# A nanobody against the Nudix domain of mRNA-decapping enzyme subunit 2

The starting design is a 118-residue nanobody modelled against the Nudix hydrolase domain of mRNA-decapping enzyme subunit 2 from Arabidopsis thaliana.

Target sequence: CRVPVTGAIILDETYERCLLVKGWKGSSWSFPRGKKSKDEEDHACAIREVLEETGFDVSKLLKREEYIEFVFRQQRVRLYIVAGVTEDTVFAPLTKKEISEITWHRLDHLQPASNEVITHGVSGLKLYM

Starting design: QVQLVESGGGLVQAGGSLRLSCAASGSISSIHTMGWYRQAPGKERELVAAIIIGNGVTYYADSVKGRFTISRDNAKNTVYLQMNSLKPEDTAVYYCAAVSPGDYDHYWGQGTQVTVSS

Predicted complex (target, then binder):
Amino acid sequence: CRVPVTGAIILDETYERCLLVKGWKGSSWSFPRGKKSKDEEDHACAIREVLEETGFDVSKLLKREEYIEFVFRQQRVRLYIVAGVTEDTVFAPLTKKEISEITWHRLDHLQPASNEVITHGVSGLKLYM
Amino acid sequence: QVQLVESGGGLVQAGGSLRLSCAASGSISSIHTMGWYRQAPGKERELVAAIIIGNGVTYYADSVKGRFTISRDNAKNTVYLQMNSLKPEDTAVYYCAAVSPGDYDHYWGQGTQVTVSS
């Protein structure tokens, strides 16, 4: 079994835009996320990974019941839905090695994911990237 | 530009304590985060602890939670790492780091050696 990954879909106040991160040189945009540490709970990992990658603490906004979960290439991925983050929020990664850009993107511009099995989710949100 | 000067490293017995200091100077108004990394011989540099300057939110690596505390003296633009219950595996060069939000540049200090003897 591959180590589970958790993170967040961070939405602005209108639900029209989401926060994506990009690694170095030629990497794709993705939602901020990462692998769980030993004995770490899903929500704790999501808060930690988002803080590491964006410098933003979602702990006060994150609701443990509000997430999308799916399996991709035998790896469980859980993304908590965190709404109400203003677009003028200042972001910066804590770790330089992985993140080169943090930018708001329109949800309706994302490409739909294919062939993922969704095991939990809020209605209608497709997996992208 | 931002300059970072570390101090407080040294040799300590296992179970002991050290306090590292990092003074920031220069164009410090743009710093989003300050923190500490460490690098043991033959290993990659790893993030140990960080503090977000604007709101004081802290981060700790799992290996140091409950033993290390990061804090900031706002008046002196200085960040501290209080290291308690030190173990031989904490032996490393500790680097102060600062991150600006513009191009996400990390500014690094010269490093300070921490050696924990058994």

Numbering is sequential along each chain and follows no antibody scheme. Every verdict on binding comes from a predicted interface, so structures and outcomes alike are computed, not measured.

The nanobody sits across the target loop running from V90 to K96. Binder T33, L47, A50 and Y59 surround target L94, while binder Y37 and H106 hydrogen-bond to its backbone. On one side, CDR2 meets the target helix bearing R48, L51 and E52. On the other, CDR3 reaches the target strand from S100 to I102.

Each trial mutates the template, meaning the best design so far, and is compared with it.

## Trial 1: A50L

A50L in the binder, compared with the template, produces much looser predicted binding. Binder A50, in CDR2, rests its methyl group against target L94, whereas the leucine variant cannot be placed reliably on the target. Leucine suits a hydrophobic partner chemically, so the likely problem is a lack of room.

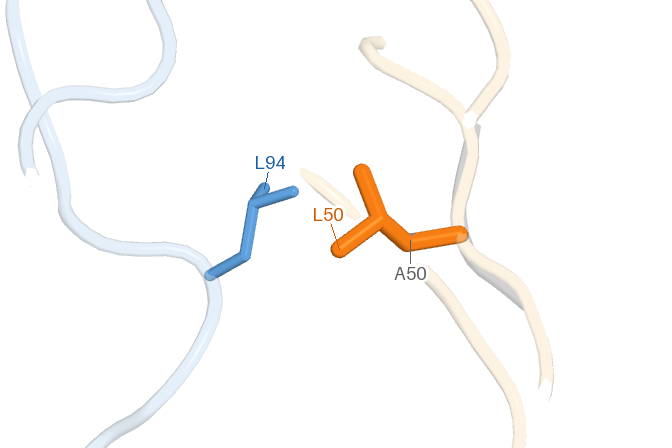
A50L is laid onto the template's pose, with the old side chain gray, the new one orange and target L94 blue. These views use one predicted model apiece and draw its polar contacts as dashes; the text follows the consensus of the predictions, so the two can differ.

## Trial 2: I52V

Against the template, I52V likely loses on binding, by a wide predicted margin. Binder I52, in CDR2, lies against target G55, and with valine the model finds no dependable arrangement. Glycine offers only backbone to pack against, and the extra carbon of isoleucine may be needed to reach it.

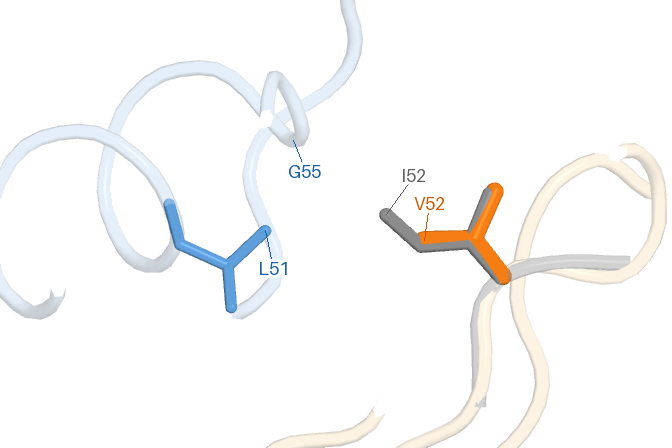
I52V is overlaid on the template's pose beside target L51 and G55.

## Trial 3: A50I+H106F

The binder carrying A50I+H106F greatly underperforms the template in modelled binding. In the template, binder A50 touches target L94, while binder H106 in CDR3 hydrogen-bonds to the L94 backbone and leans on target K96. The variant's placement is uncertain. Isoleucine may crowd L94, and a phenyl ring cannot form the histidine's hydrogen bond, but this trial does not separate the two effects.

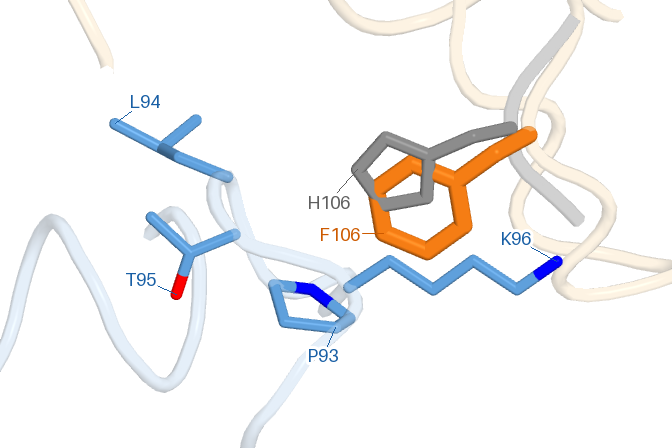
H106F is set on the template's pose with target P93, L94, T95 and K96.

## Trial 4: V57T

The V57T variant's affinity is estimated to be far lower than the template's. Binder V57, in CDR2, contacts target L51 and D57, and no convincing complex emerges with threonine. The two side chains have nearly the same shape, which suggests that replacing a methyl with a hydroxyl is costly beside the target's leucine.

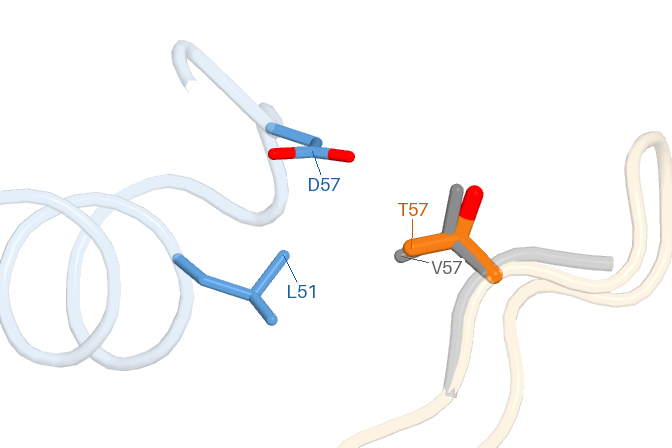
V57T is superimposed on the template's pose near target L51 and D57.

## Trial 5: V57Y

For V57Y, the predicted consequence is that binding worsens sharply. The valine's fit against target L51 and D57 gives way to a poorly defined complex. Tyrosine is much larger and, like threonine, carries a hydroxyl. Together, the two substitutions suggest a site suited to a compact, nonpolar side chain.

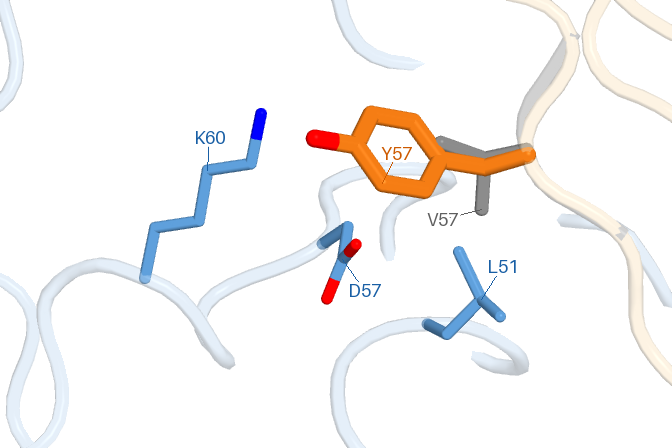
V57Y is laid onto the template's pose with target L51, D57 and K60.

## Trial 6: G56D+D103T

G56D+D103T can be called a predicted winner for binding. Neither binder position, 56 in CDR2 or 103 in CDR3, keeps a steady hold on the target before or after mutation, so contacts do not explain the gain. The pair moves a negative charge between loops and replaces a flexible glycine, which might alter electrostatics or loop shape. Neither mutation can be credited alone, and both pass into the new template.

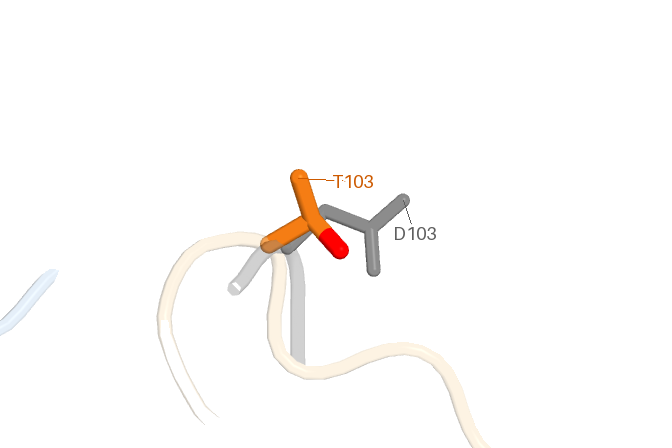
D103T is seen close up, with no target residue near enough to draw.

## Trial 7: A50D+Y104N

Compared with the new template, A50D+Y104N produces far looser computed binding. Binder A50 now only grazes target L94. Binder Y104, in CDR3, nestles among target A92, P93, S100, E101 and I102 and hydrogen-bonds to the I102 backbone. The variant has no reliable placement. Either a charge beside leucine or the loss of a broad aromatic surface could be responsible.

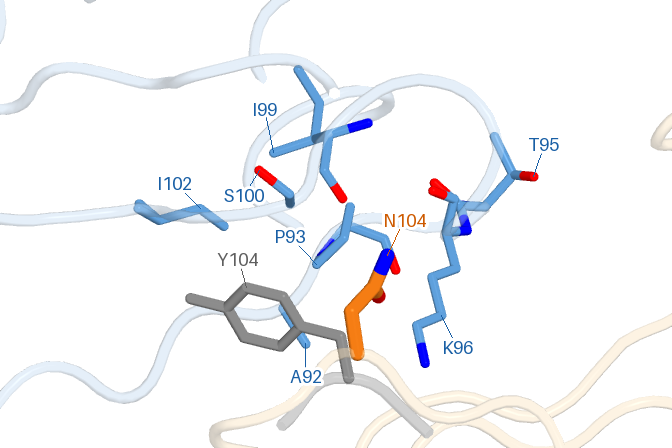
Y104N is overlaid on the template's pose among target residues including A92, P93, S100 and I102.

## Trial 8: T33S+S100N

Against the template, T33S+S100N is predicted to lose heavily on binding. Binder T33, in CDR1, contacts target L94, and binder S100, in CDR3, brushes target A92. With both mutated, the model cannot position the nanobody with confidence. One mutation removes a methyl and the other introduces a larger amide, and this trial alone cannot apportion the loss.

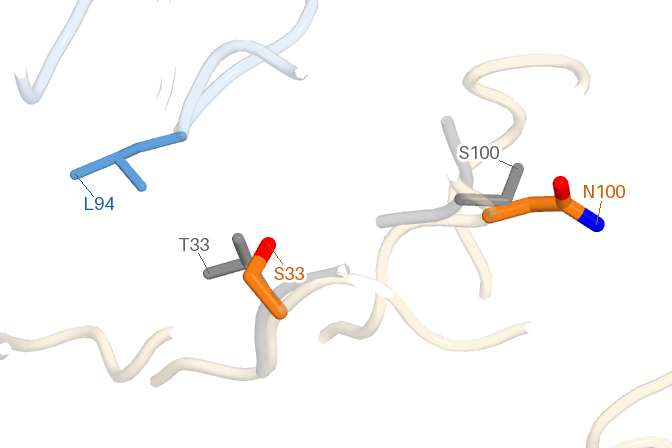
T33S+S100N is set on the template's pose with target L94.

## Trial 9: H106F

Carrying H106F alone, the binder falls far short of the template in predicted binding. In this template, binder H106 lies against target K96, although its earlier hydrogen bond to L94 is not evident. The phenylalanine variant yields no trustworthy complex. A ring alone appears insufficient, perhaps because the smaller, polar imidazole better suits a site bordered by lysine and exposed backbone.

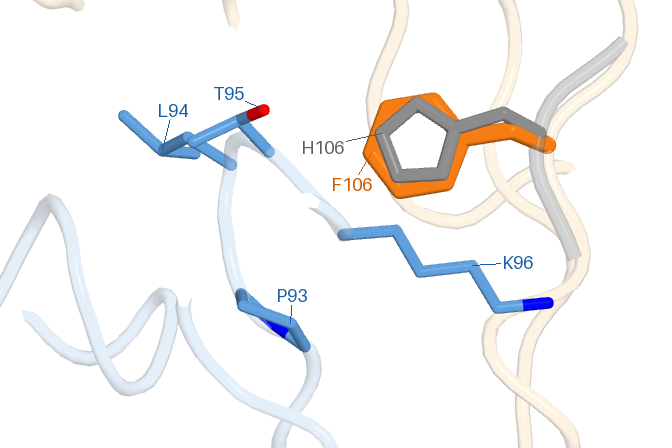
H106F is superimposed on the template's pose beside target P93 through K96.

## Trial 10: P101A

The affinity of the P101A variant is estimated to be much lower than the template's. Binder P101, in CDR3, sits against target V90, whereas alanine only skims V90 and A92. Binder Y104 also loses its hydrogen bond to the backbone of target I102. Proline may therefore serve twice, supplying nonpolar surface and holding the loop in a shape that aims the tyrosine.

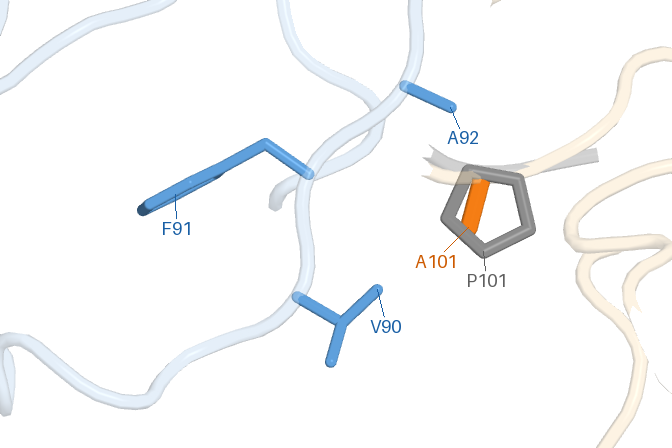
P101A is shown with target V90, F91 and A92.

## Trial 11: T58G+Y104F

With T58G+Y104F, modelled binding worsens greatly. Binder T58, in CDR2, has only a glancing contact with target L51, while binder Y104 spans the target's loop and strand. The variant's position is unresolved. Phenylalanine lacks the hydroxyl that may supply the bond to target I102, but glycine could also loosen CDR2, so the hydroxyl's importance remains unproven.

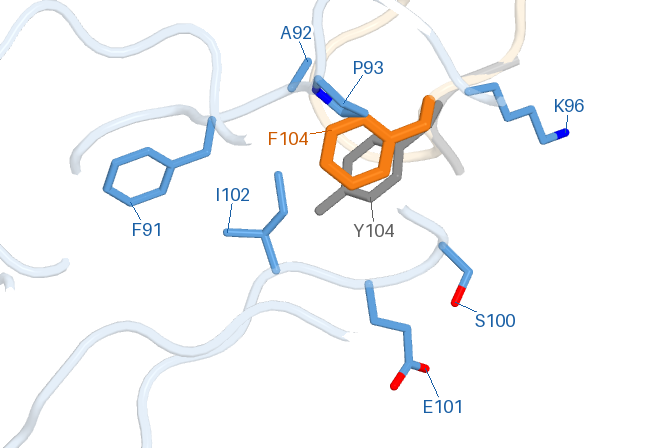
Y104F is laid onto the template's pose among target residues including A92, P93, E101 and I102.

## Trial 12: V99Y

V99Y counts as a predicted loser for binding, by a large margin. Binder V99, in CDR3, lightly touches target A92 and P93, and the tyrosine variant finds no well-defined seat. A light contact need not mean spare room, and the large ring may collide with the target loop or displace its own neighbours.

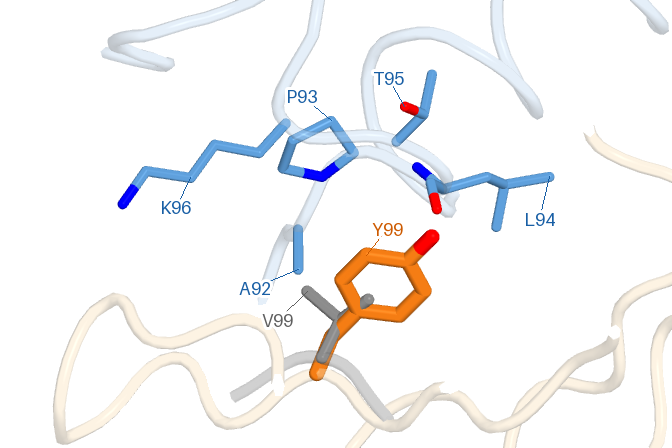
V99Y is overlaid on the template's pose beside target A92 through K96.

## Trial 13: S100N+Y104H

S100N+Y104H, compared with the template, produces much looser predicted binding. Binder S100 makes marginal contact with target A92, whereas binder Y104 has extensive packing and its bond to target I102. No dependable complex is modelled for the variant. Shrinking the aromatic ring is a plausible cause, though the asparagine may contribute.

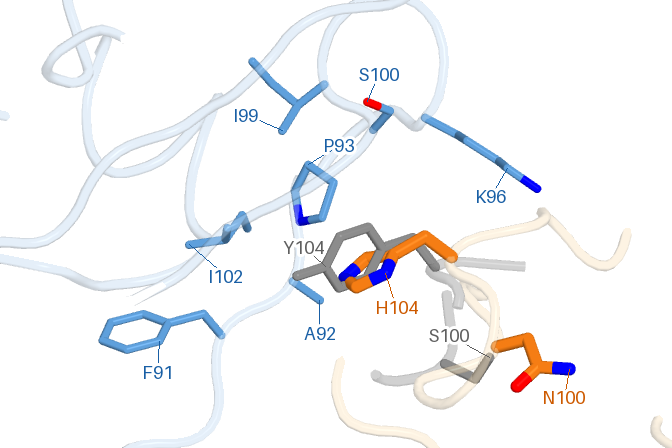
S100N+Y104H is set on the template's pose with target residues including A92, P93 and I102.

## Trial 14: S100T

Against the template, S100T likely ties on predicted binding. Threonine at binder position 100 brushes target A92 just as serine does. It keeps the hydroxyl, and its added methyl seems neither to clash nor to find useful surface. The template retains serine.

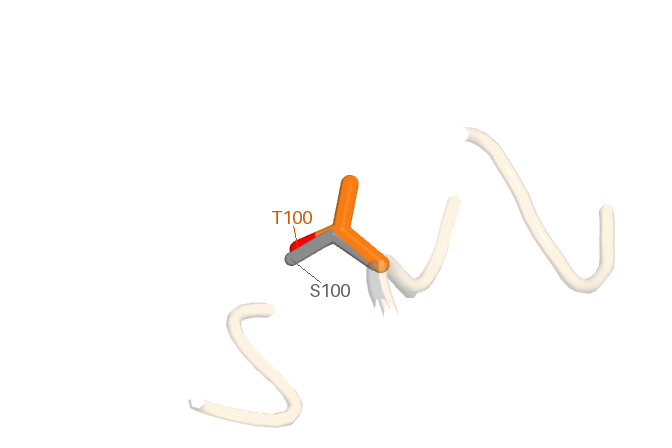
S100T is seen close up, with no target residue within drawing range.

## Trial 15: Y104H

The binder carrying only Y104H greatly underperforms the template in computed binding. The tyrosine's contacts with target A92, P93 and S100 through I102 give way to an uncertain placement. This mutation is thus damaging without S100N. Histidine is shorter and more polar, and probably cannot both fill the site and reach the backbone of target I102.

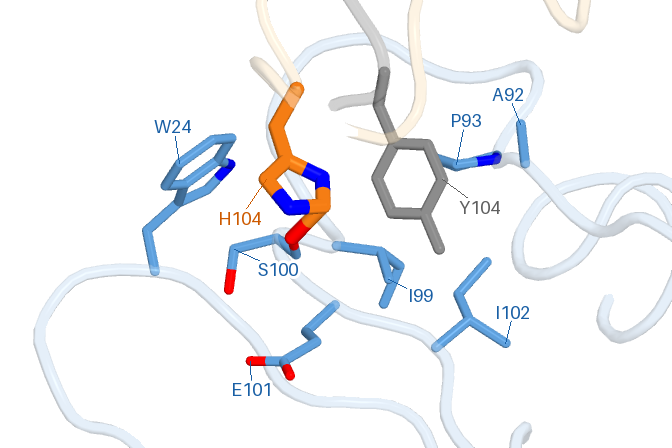
Y104H is shown among target residues including W24, A92, P93 and I102.

## Trial 16: T33S

The T33S variant's affinity is estimated to be higher than the template's. Binder T33 packs against target L94, while serine only grazes it, and elsewhere binder Y37 gains packing against target K96. Removing the methyl may let the target loop settle more favorably against the framework. T33S joins the template.

Trial 8 makes this mutation on the same background, so its loss points to S100N, either alone or in combination with T33S.

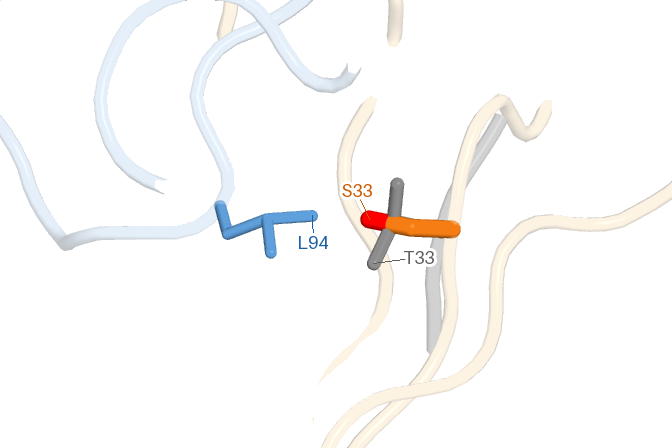
T33S is shown beside target L94.

## Trial 17: G102R

The predicted consequence of G102R is that binding worsens greatly. Neither glycine nor arginine at this CDR3 position makes lasting contact with the target. Elsewhere, however, binder H32 loses its packing against target F91, and binder Y37 loses both its packing against target K96 and its bond to that residue's backbone. Glycine may permit a loop shape that arginine disfavors, with effects that spread across the interface.

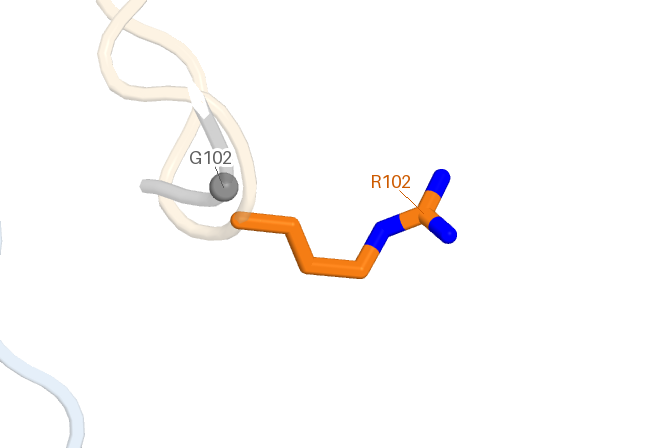
G102R is seen close up, with no target residue close enough to appear.

## Trial 18: I53L+H106F

I53L+H106F can be called a heavy loser for predicted binding. Binder I53, in CDR2, has no persistent target contact, while binder H106 in this template bonds to the backbone of target L94 and rests against K96. The variant cannot be placed with confidence. H106F is harmful alone in trial 9, making it the likelier cause, and the effect of I53L remains unknown.

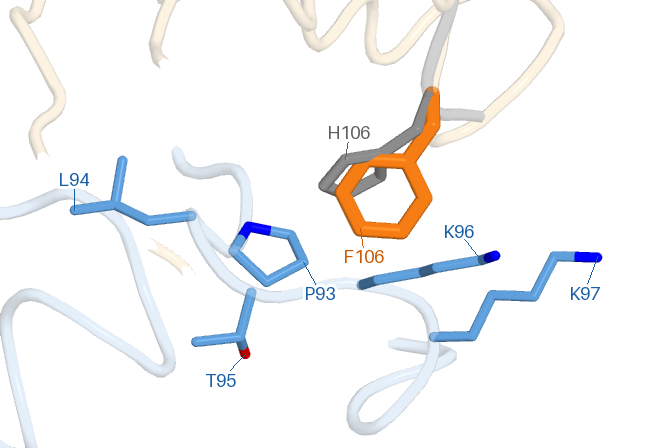
H106F is superimposed on the template's pose with target P93 through K97.

## The final design: T33S+G56D+D103T

The best design is the template from trial 16, carrying T33S+G56D+D103T. Its predicted binding is far better than the starting design's, and its interface is modelled with moderate confidence.

Final design: QVQLVESGGGLVQAGGSLRLSCAASGSISSIHSMGWYRQAPGKERELVAAIIIGNDVTYYADSVKGRFTISRDNAKNTVYLQMNSLKPEDTAVYYCAAVSPGTYDHYWGQGTQVTVSS

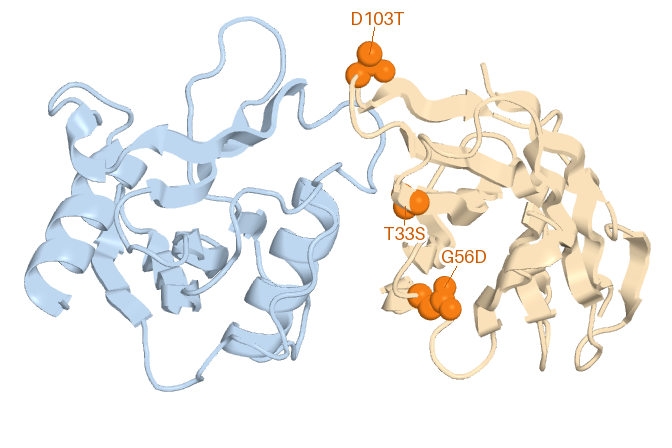
The whole final complex shows the target in pale blue and the binder in pale orange, with the side chains of T33S, G56D and D103T as orange spheres.

## What this target wants from a binder

The predictions favor a close but uncrowded fit around the target loop from V90 to K96. Binder L47, Y59 and a small A50 enclose target L94, with serine preferred over threonine at binder position 33. Binder H32, Y37 and H106 hydrogen-bond to the loop's backbone, and Y37, H106 and W108 lay their rings against target K96.

On the helix side, the models favor binder I52 against target G55 and a compact, nonpolar V57 against target L51. Binder Y59 bonds to target E52, though no trial tests it. On the strand side, they favor tyrosine at binder position 104, apparently supported by P101 and G102, with serine or threonine at position 100. Away from the contacts, binder D56 and T103 are favored as a pair.

The predictions argue against adding bulk at binder positions 50, 57 and 99, putting a hydroxyl at 57, shortening I52 or Y104, exchanging H106 for phenylalanine, and replacing the proline or glycine that seem to shape CDR3.